# Shaping a minibinder against pheromone-binding protein 1

The binder covers a largely helical surface of pheromone-binding protein 1 from Ditrysia, where methionines, valines and a tyrosine lie among charged and polar side chains. It is a helical minibinder of 91 residues. All structures and effects here are computed by a structural model, so they are plausible but untested.

Target sequence: MANARWRFVSVVYALYLTSAVLGSQDLMAKMTKGFTRVVDDCKTELNVGDHIMQDMYNYWREDYQLINRDMGCMLLCMAKKLDLMDDQTMHHGKTEDFAKSHGADDDVAKKLVSVIHECEQQHTGIADDCMRVLEVAKCFRTKIHELKWAPSMEVIMEEVMTAV

Starting binder: SKAAEIAANLKKIFQVIKGADITVADKDEAYQLRYLLYLASKKWIANPTDATRAEVIEKAQNLYDGFAGLSDDKDDIRQVEEALDRIAGAV

Predicted complex (target, then binder):
């Protein structure tokens, strides 16, 4: 009798956690799609070659080395064009609103912003804006993987690369 | 439209790779080859020239060769080949 009650609670809790994790991976893919709306504008403005599109595609792969300054410049340009920056950092409220507009609830949106700001605090010593943004983006990727929220390449392919 | 036909066949290729009985690492390799074809296709649609057309054909061939080397499933290979032929015929 007692084992049956605890098994039921454990199953319900496991189902809840699994659903929340899968929903967050879908959210991150939708945010990635939303963020890439300005890729072509920034690629043109910065006169960056096609090779940076590989960095953009592979961003969520933990084993992919992000070393190109142009990637940091692209991410900075994109964040600015989406009106997500407050001077040199991501704007708290605008970033929350961006996450919520892609399906985040309040708790997830706040967590995403806190992760971004934590990463920004770790890299305030980097004077070059593009390199600082690149290091923040690498830190963010790592922390999102630790949360199990990072989308797989299948999820990215399905959500982001559906229209030509 | 040609863009719609290309998009439909890129989606078909994605579905075949996703359903294939190959390792995650091999799927990631096939997805990378599909991404290069996707980029070439976008460039051709935006600016159809002999050079952008040739890039689509090259990336389509690379994807066929790569996937045929990764999969043992003749049906999957045939479905990918059919979709690639339709893309090549559209450009």
């Amino acid at each position: 009798m007692a084992n049956a009650r605890w098994r039921f609670v454990s199953v319900v809790y496991a189902l809840y956690l699994t659903s929340a994790v899968l929903g967050s991976q879908d959210l991150m893919a939708k945010m990635t799609k939303g963020f890439t709306r300005v890729v072509d504008d920034c690629k043109t403005e910065l006169n960056v070659g096609d090779h940076i599109m590989q960095d953009m595609y592979n961003y969520w792969r933990e084993d992919y080395q992000l070393i190109n300054r142009d990637m940091g410049c692209m991410l900075l340009c994109m964040a600015k064009k989406l009106d997500l920056m407050d001077d040199q950092t991501m704007h708290h409220g605008k970033t929350e609103d961006f996450a919520k507009s892609h399906g985040a609830d309040d708790d997830v949106a706040k967590k995403l912003v806190s992760v971004i700001h934590e990463c920004e605090q770790q890299h305030t010593g980097i004077a070059d804006d593009c390199m600082r943004v690149l290091e923040v983006a690498k830190c963010f990727r790592t922390k999102i993987h630790e949360l199990k929220w990072a989308p797989s390449m299948e999820v990215i392919m399905e959500e982001v690369m559906t229209a030509v | 439209s040609k863009a719609a036909e290309i998009a439909a066949n890129l989606k078909k290729i994605f579905q075949v790779i996703k359903g294939a009985d190959i390792t995650v690492a091999d799927k990631d390799e096939a997805y990378q080859l599909r991404y290069l074809l996707y980029l070439a296709s976008k460039k051709w649609i935006a600016n159809p020239t002999d050079a952008t057309r040739a890039e689509v054909i090259e990336k389509a061939q690379n994807l066929y060769d790569g996937f045929a080397g990764l999969s043992d499933d003749k049906d999957d290979i045939r479905q990918v080949e059919e979709a690639l032929d339709r893309i090549a015929g559209a450009v």

Each mutant is built from, and compared with, the best design so far. Mutations are always in the binder.

## Helix 1 and the far end of helix 2

Binder Lys18 forms a salt bridge with target Glu158. What does K18Q do?

Result: It is predicted to boost binding and is carried forward. Gln18 hydrogen-bonds to target Glu154 instead, and binder Ile6 reaches target Val164. Other contacts shift too, so the gain may reflect a small resettling of the interface more than a need for glutamine.

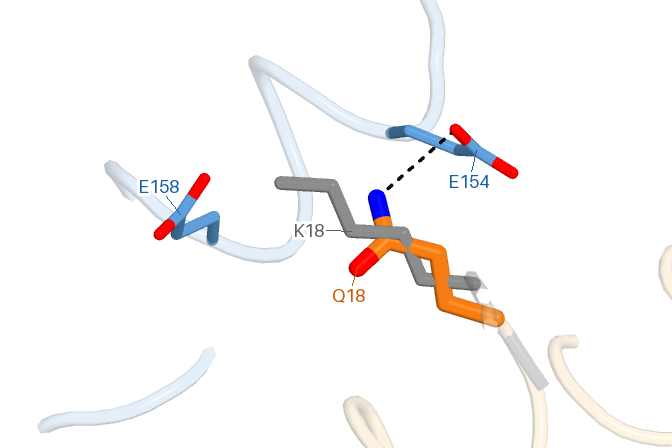
K18Q beside target Glu154 and Glu158, with the old side chain gray, the new one orange and target residues blue. The close-ups each come from a single predicted structure, whose polar contacts are dashed; only those that persist from model to model count as bonds in the text.

Binder Lys42 pairs with target Asp40 and leans on Val164. How does K42A fare?

Result: Predicted binding is greatly diminished, with no reliable placement of the binder, so lysine stays. Alanine gives up both charge and bulk, and either loss could be responsible.

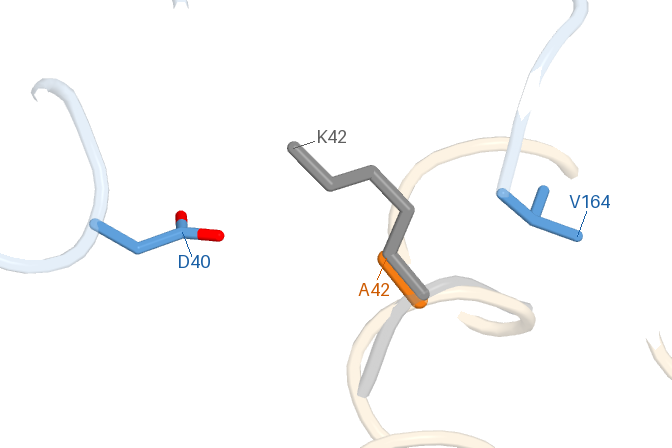
K42A laid onto the earlier pose, near target Asp40 and Val164.

Binder Lys11 grazes target Thr162, while binder Gln18 hydrogen-bonds to target Glu154. What follows from K11N with Q18E?

Result: The pair is predicted to diminish binding sharply and is dropped. No dependable pose emerges. Glu18 may be repelled by target Glu154 and Glu158, though K11N could also contribute.

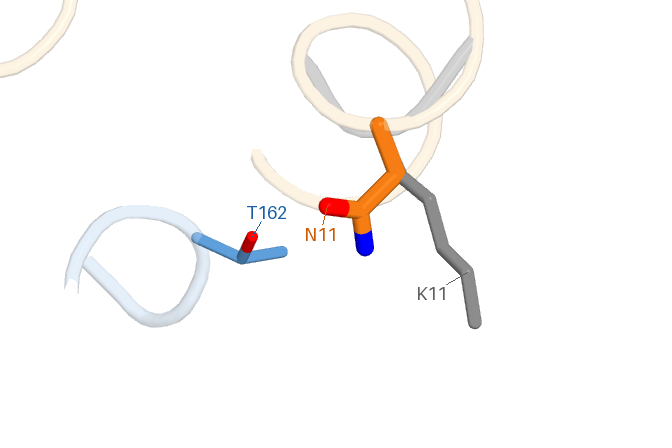
K11N laid onto the earlier pose, near target Thr162.

## Facing the target's C-terminal stretch

Binder Arg34 hydrogen-bonds to the backbone of target Met161, and binder Lys42 meets target Asp40 and Val164. What about R34E with K42V?

Result: Predicted binding is essentially unchanged, and neither mutation is kept. The binder shifts, resting Glu34 against target Met157 and leaving Val42 without a steady partner, while its Ala7 and Lys11 reach target Val164. These contacts may compensate, suggesting that the Lys42 salt bridge is dispensable in some settings.

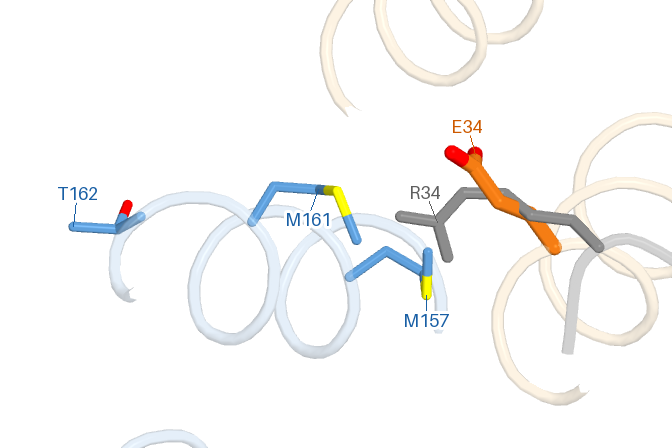
R34E with target Met157, Met161 and Thr162.

Binder Tyr38 lies against target Met161, Thr162 and Val164, near the backbone hydrogen bond made by binder Arg34. How do R34K and Y38F behave together?

Result: They are predicted to diminish binding greatly and are discarded. The model cannot settle on a pose. Lysine has fewer hydrogen-bond donors than arginine, and phenylalanine lacks tyrosine's hydroxyl, but their effects cannot be separated.

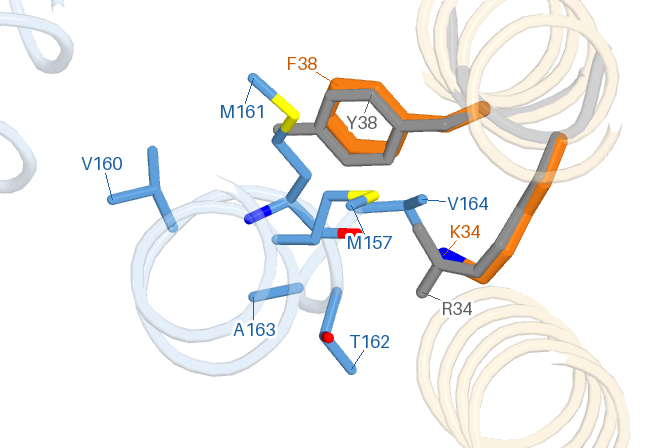
Y38F and R34K laid onto the earlier pose, with target Met157 and Val160 through Val164.

Binder Phe14 covers target Glu154, Met157 and Glu158, and binder Arg34 bonds to the target's Met161 backbone. What happens with F14H and R34Y?

Result: Modelled binding is much diminished, the placement is uncertain, and both mutations are dropped. Smaller, more polar histidine may cover the methionine poorly, or tyrosine may crowd its neighbours.

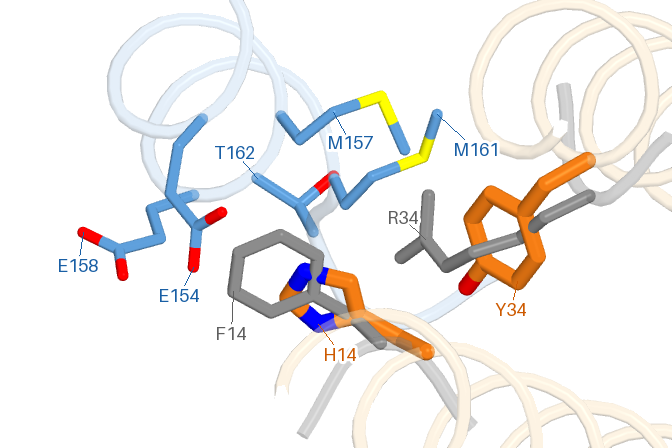
F14H and R34Y with target Glu154, Met157, Glu158, Met161 and Thr162.

Binder Phe14 and Tyr38 sit over target Met157 and Met161, respectively. What is the effect of F14Y with Y38W?

Result: The larger side chains are predicted to diminish binding strongly and are not kept. Both still touch the target, but Trp38 trades contact with target Val164 for a hydrogen bond to the Ala163 backbone. Binder Gln18, Tyr31 and Gln32 lose their hydrogen bonds, suggesting that added bulk disturbs the wider fit.

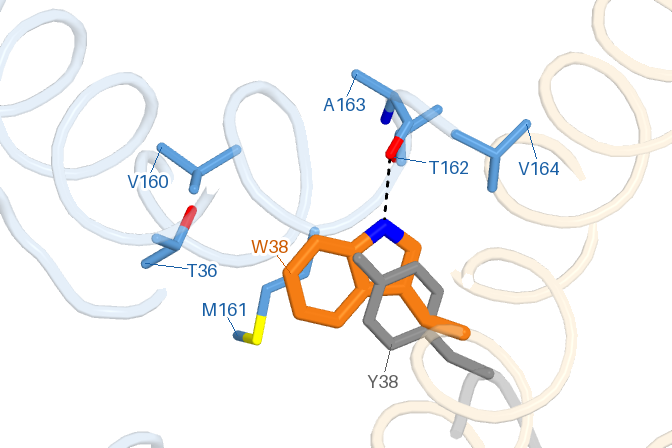
Y38W with target Thr36 and Val160 through Val164.

## Along helix 2

Binder Tyr31 hydrogen-bonds to target Glu154 and touches Met157, while binder Lys43 pairs with target Asp50. Where do Y31K and K43E lead?

Result: Expected binding is severely diminished, without a trustworthy pose, and the pair is rejected. Losing the ring and placing a negative charge beside target Asp50 are both plausible causes.

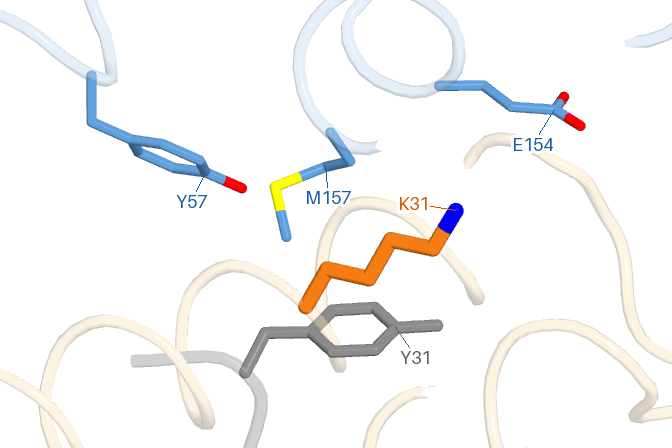
Y31K with target Tyr57, Glu154 and Met157.

Binder Gln32 hydrogen-bonds to target Gln54. Binder Tyr35 nestles among target Met53, Tyr57 and Met161, bonding to the Met53 backbone. What do Q32D and Y35F do?

Result: Together they are predicted to boost binding, and both join K18Q. Asp32 hydrogen-bonds to target Tyr57 and forms a salt bridge with Arg61. Phe35 loses the backbone bond but keeps its packing partners and adds target Gln54. The charge pair and the less polar ring may each help, but this mutant isolates neither.

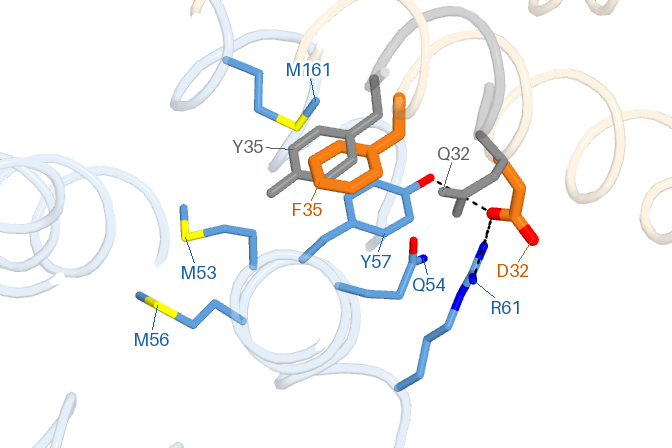
Y35F and Q32D with target Met53, Gln54, Tyr57, Arg61 and Met161.

In the best design so far, binder Asp28 also forms a salt bridge with target Arg61. How does D28N compare?

Result: It is predicted to diminish binding greatly, so aspartate stays. Asn28 only brushes the arginine, and binder Ile6 leaves target Val164. Since the two side chains are similar in size, the lost negative charge is the likely cause.

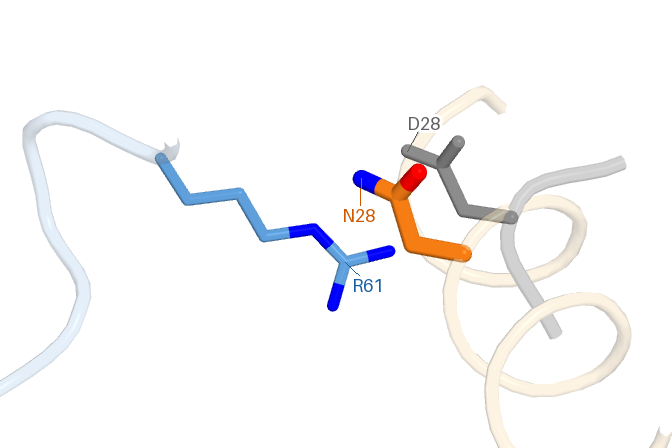
D28N beside target Arg61.

Binder Lys27 skims target Glu154, and binder Asp32 engages target Tyr57 and Arg61. What comes of K27R with D32N?

Result: Predicted binding is heavily diminished, no convincing pose is found, and neither mutation survives. Neutral Asn32 cannot form the salt bridge, which may explain this, although Arg27 could share the blame.

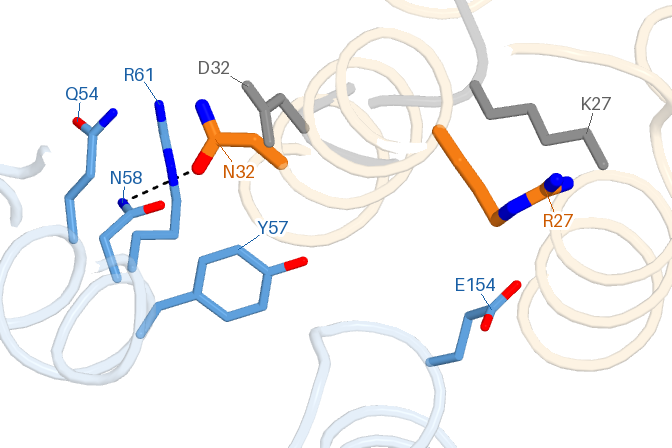
D32N and K27R with target Gln54, Tyr57, Asn58, Arg61 and Glu154.

Binder Tyr31 rests on target Glu154 and Met157, hydrogen-bonding to the glutamate and, through its backbone, to target Tyr57. What does Y31F change?

Result: Removing the hydroxyl is predicted to diminish binding sharply, so tyrosine remains. Phe31 retains only target Met157, and binder Ile6 and Phe14 also lose contacts. The hydroxyl's bond to target Glu154 probably helps position the binder.

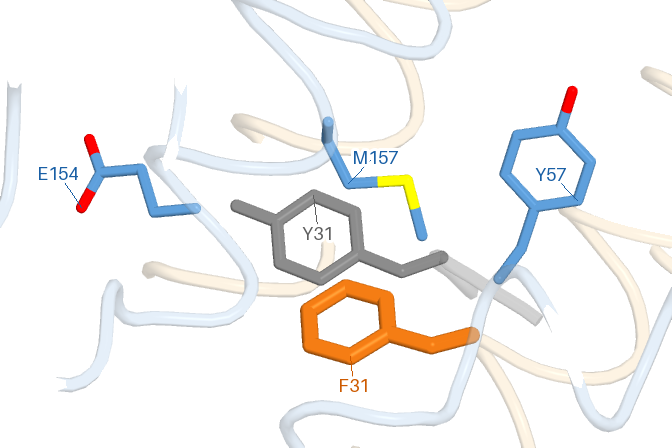
Y31F with target Tyr57, Glu154 and Met157.

Binder Asp32 bonds to target Tyr57 and pairs with Arg61. How does D32E turn out?

Result: Computed binding is greatly diminished, and the mutation is dropped. Glu32 makes only glancing contact with target Gln54 and Tyr57, and neither it nor binder Asp28 pairs with target Arg61. The charge is unchanged, so the extra methylene probably misplaces the carboxylate.

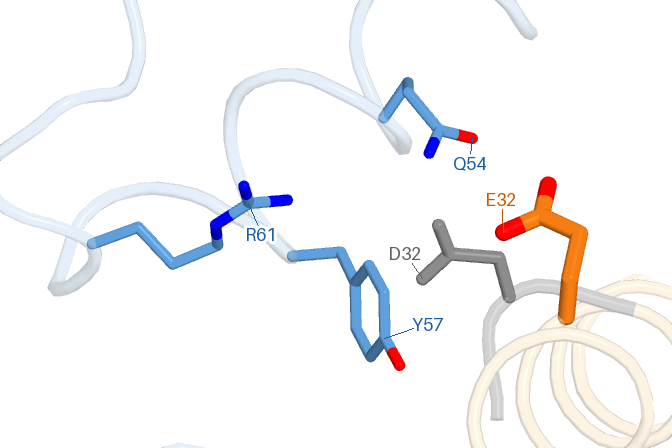
D32E with target Gln54, Tyr57 and Arg61.

## The methionine patch and its rim

Binder Arg34 now makes only faint contact with target Met157 and Met161. What does R34L do?

Result: It is predicted to boost binding greatly and is carried forward. Leu34 settles against target Met157, binder Leu10 and Lys11 reach target Met161, and binder Ala7 replaces Ile6 at target Val164. A nonpolar side chain probably suits the methionines better than a poorly engaged charge. The gain comes despite binder Asp28 losing its salt bridge and binder Phe35 leaving target Met161.

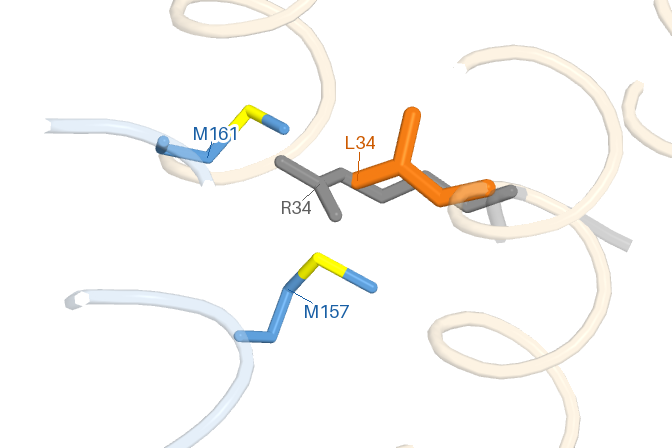
R34L with target Met157 and Met161.

Binder Phe35 now touches target Gln54, Tyr57 and Met157, while binder Lys43 pairs with target Asp50. What about F35V with K43N?

Result: Predicted binding holds about level, and the pair is not adopted. Val35 still reaches target Tyr57 and Met157, and Asn43 hydrogen-bonds to target Asp50. Binder Asp32 exchanges target Tyr57 and Arg61 for Gln54. The replacement contacts may offset the losses.

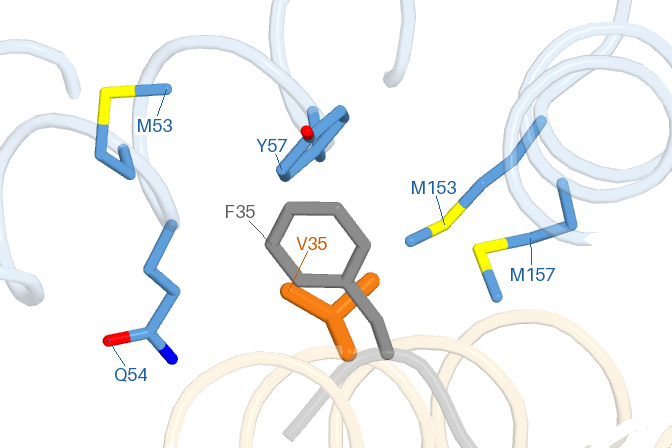
F35V with target Met53, Gln54, Tyr57, Met153 and Met157.

Binder Phe14 spans target Glu154, Met157, Glu158 and Met161. How does F14Y fare alone?

Result: Little change in binding is predicted, so phenylalanine stays. Tyr14 keeps most of the packing, though binder Asp32 loses its bond to target Tyr57. This points toward Y38W as the trouble in the earlier pair, although the surrounding design has since changed.

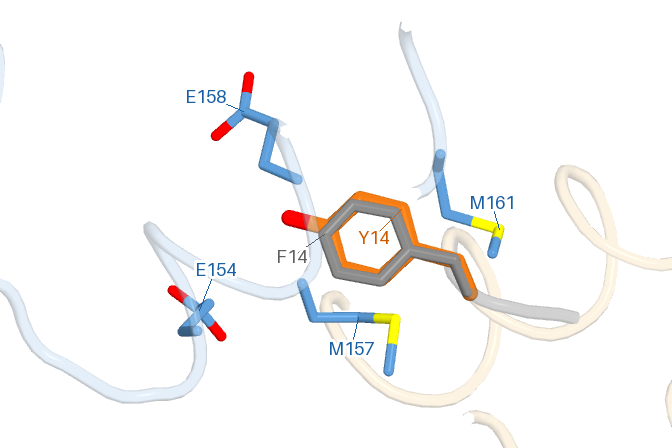
F14Y with target Glu154, Met157, Glu158 and Met161.

Binder Gln18 now only skirts target Glu154 and Glu158. What happens when Q18K restores the starting residue?

Result: Binding is predicted to stay about the same, and glutamine is retained. Lys18 touches target Glu154 and regains the salt bridge to Glu158. The cost of shedding water may cancel that attraction, and glutamine's earlier advantage seems to depend on context.

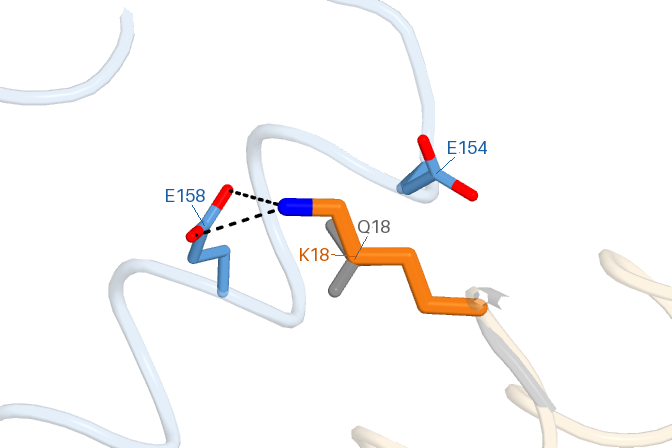
Q18K with target Glu154 and Glu158.

## The whole interface

The best design overall carries K18Q, Q32D, R34L and Y35F. Together they are predicted to boost binding greatly over the start, with a confidently modelled interface.

Final binder: SKAAEIAANLKKIFQVIQGADITVADKDEAYDLLFLLYLASKKWIANPTDATRAEVIEKAQNLYDGFAGLSDDKDDIRQVEEALDRIAGAV

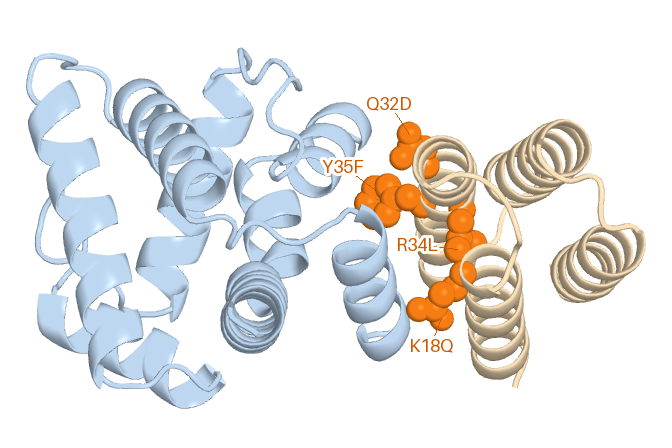
The final complex, with the target pale blue, the binder pale orange and side chains that differ from the start as orange spheres.

The predictions favor nonpolar cover for target Met157, Met161 and Val164. Binder Phe14, Leu34, Phe35 and Tyr38 supply much of it, with leucine at 34 the clearest single gain. Position 14 accepts tyrosine, and position 35 accepts valine, at least alongside K43N.

Around this patch, they favor precisely placed polar groups on the binder: tyrosine at 31 for target Glu154, and aspartates at 28 and 32 near target Arg61. Asp32 makes the final salt bridge, whereas Asp28 ends up against target Met153, so its role may vary with the pose. Binder Lys42 and Lys43 complement target Asp40 and Asp50, though each can be replaced in a particular combination. Binder position 18 takes glutamine or lysine in the final setting.

The predictions argue against removing the binder's Tyr31 hydroxyl, neutralizing Asp28, lengthening Asp32 or cutting Lys42 back to alanine. With less certainty, because these mutations come only in pairs, they also disfavor replacing Tyr38, neutralizing Asp32, putting histidine at 14, or placing glutamate at 18 or 43 opposite the target's acidic side chains.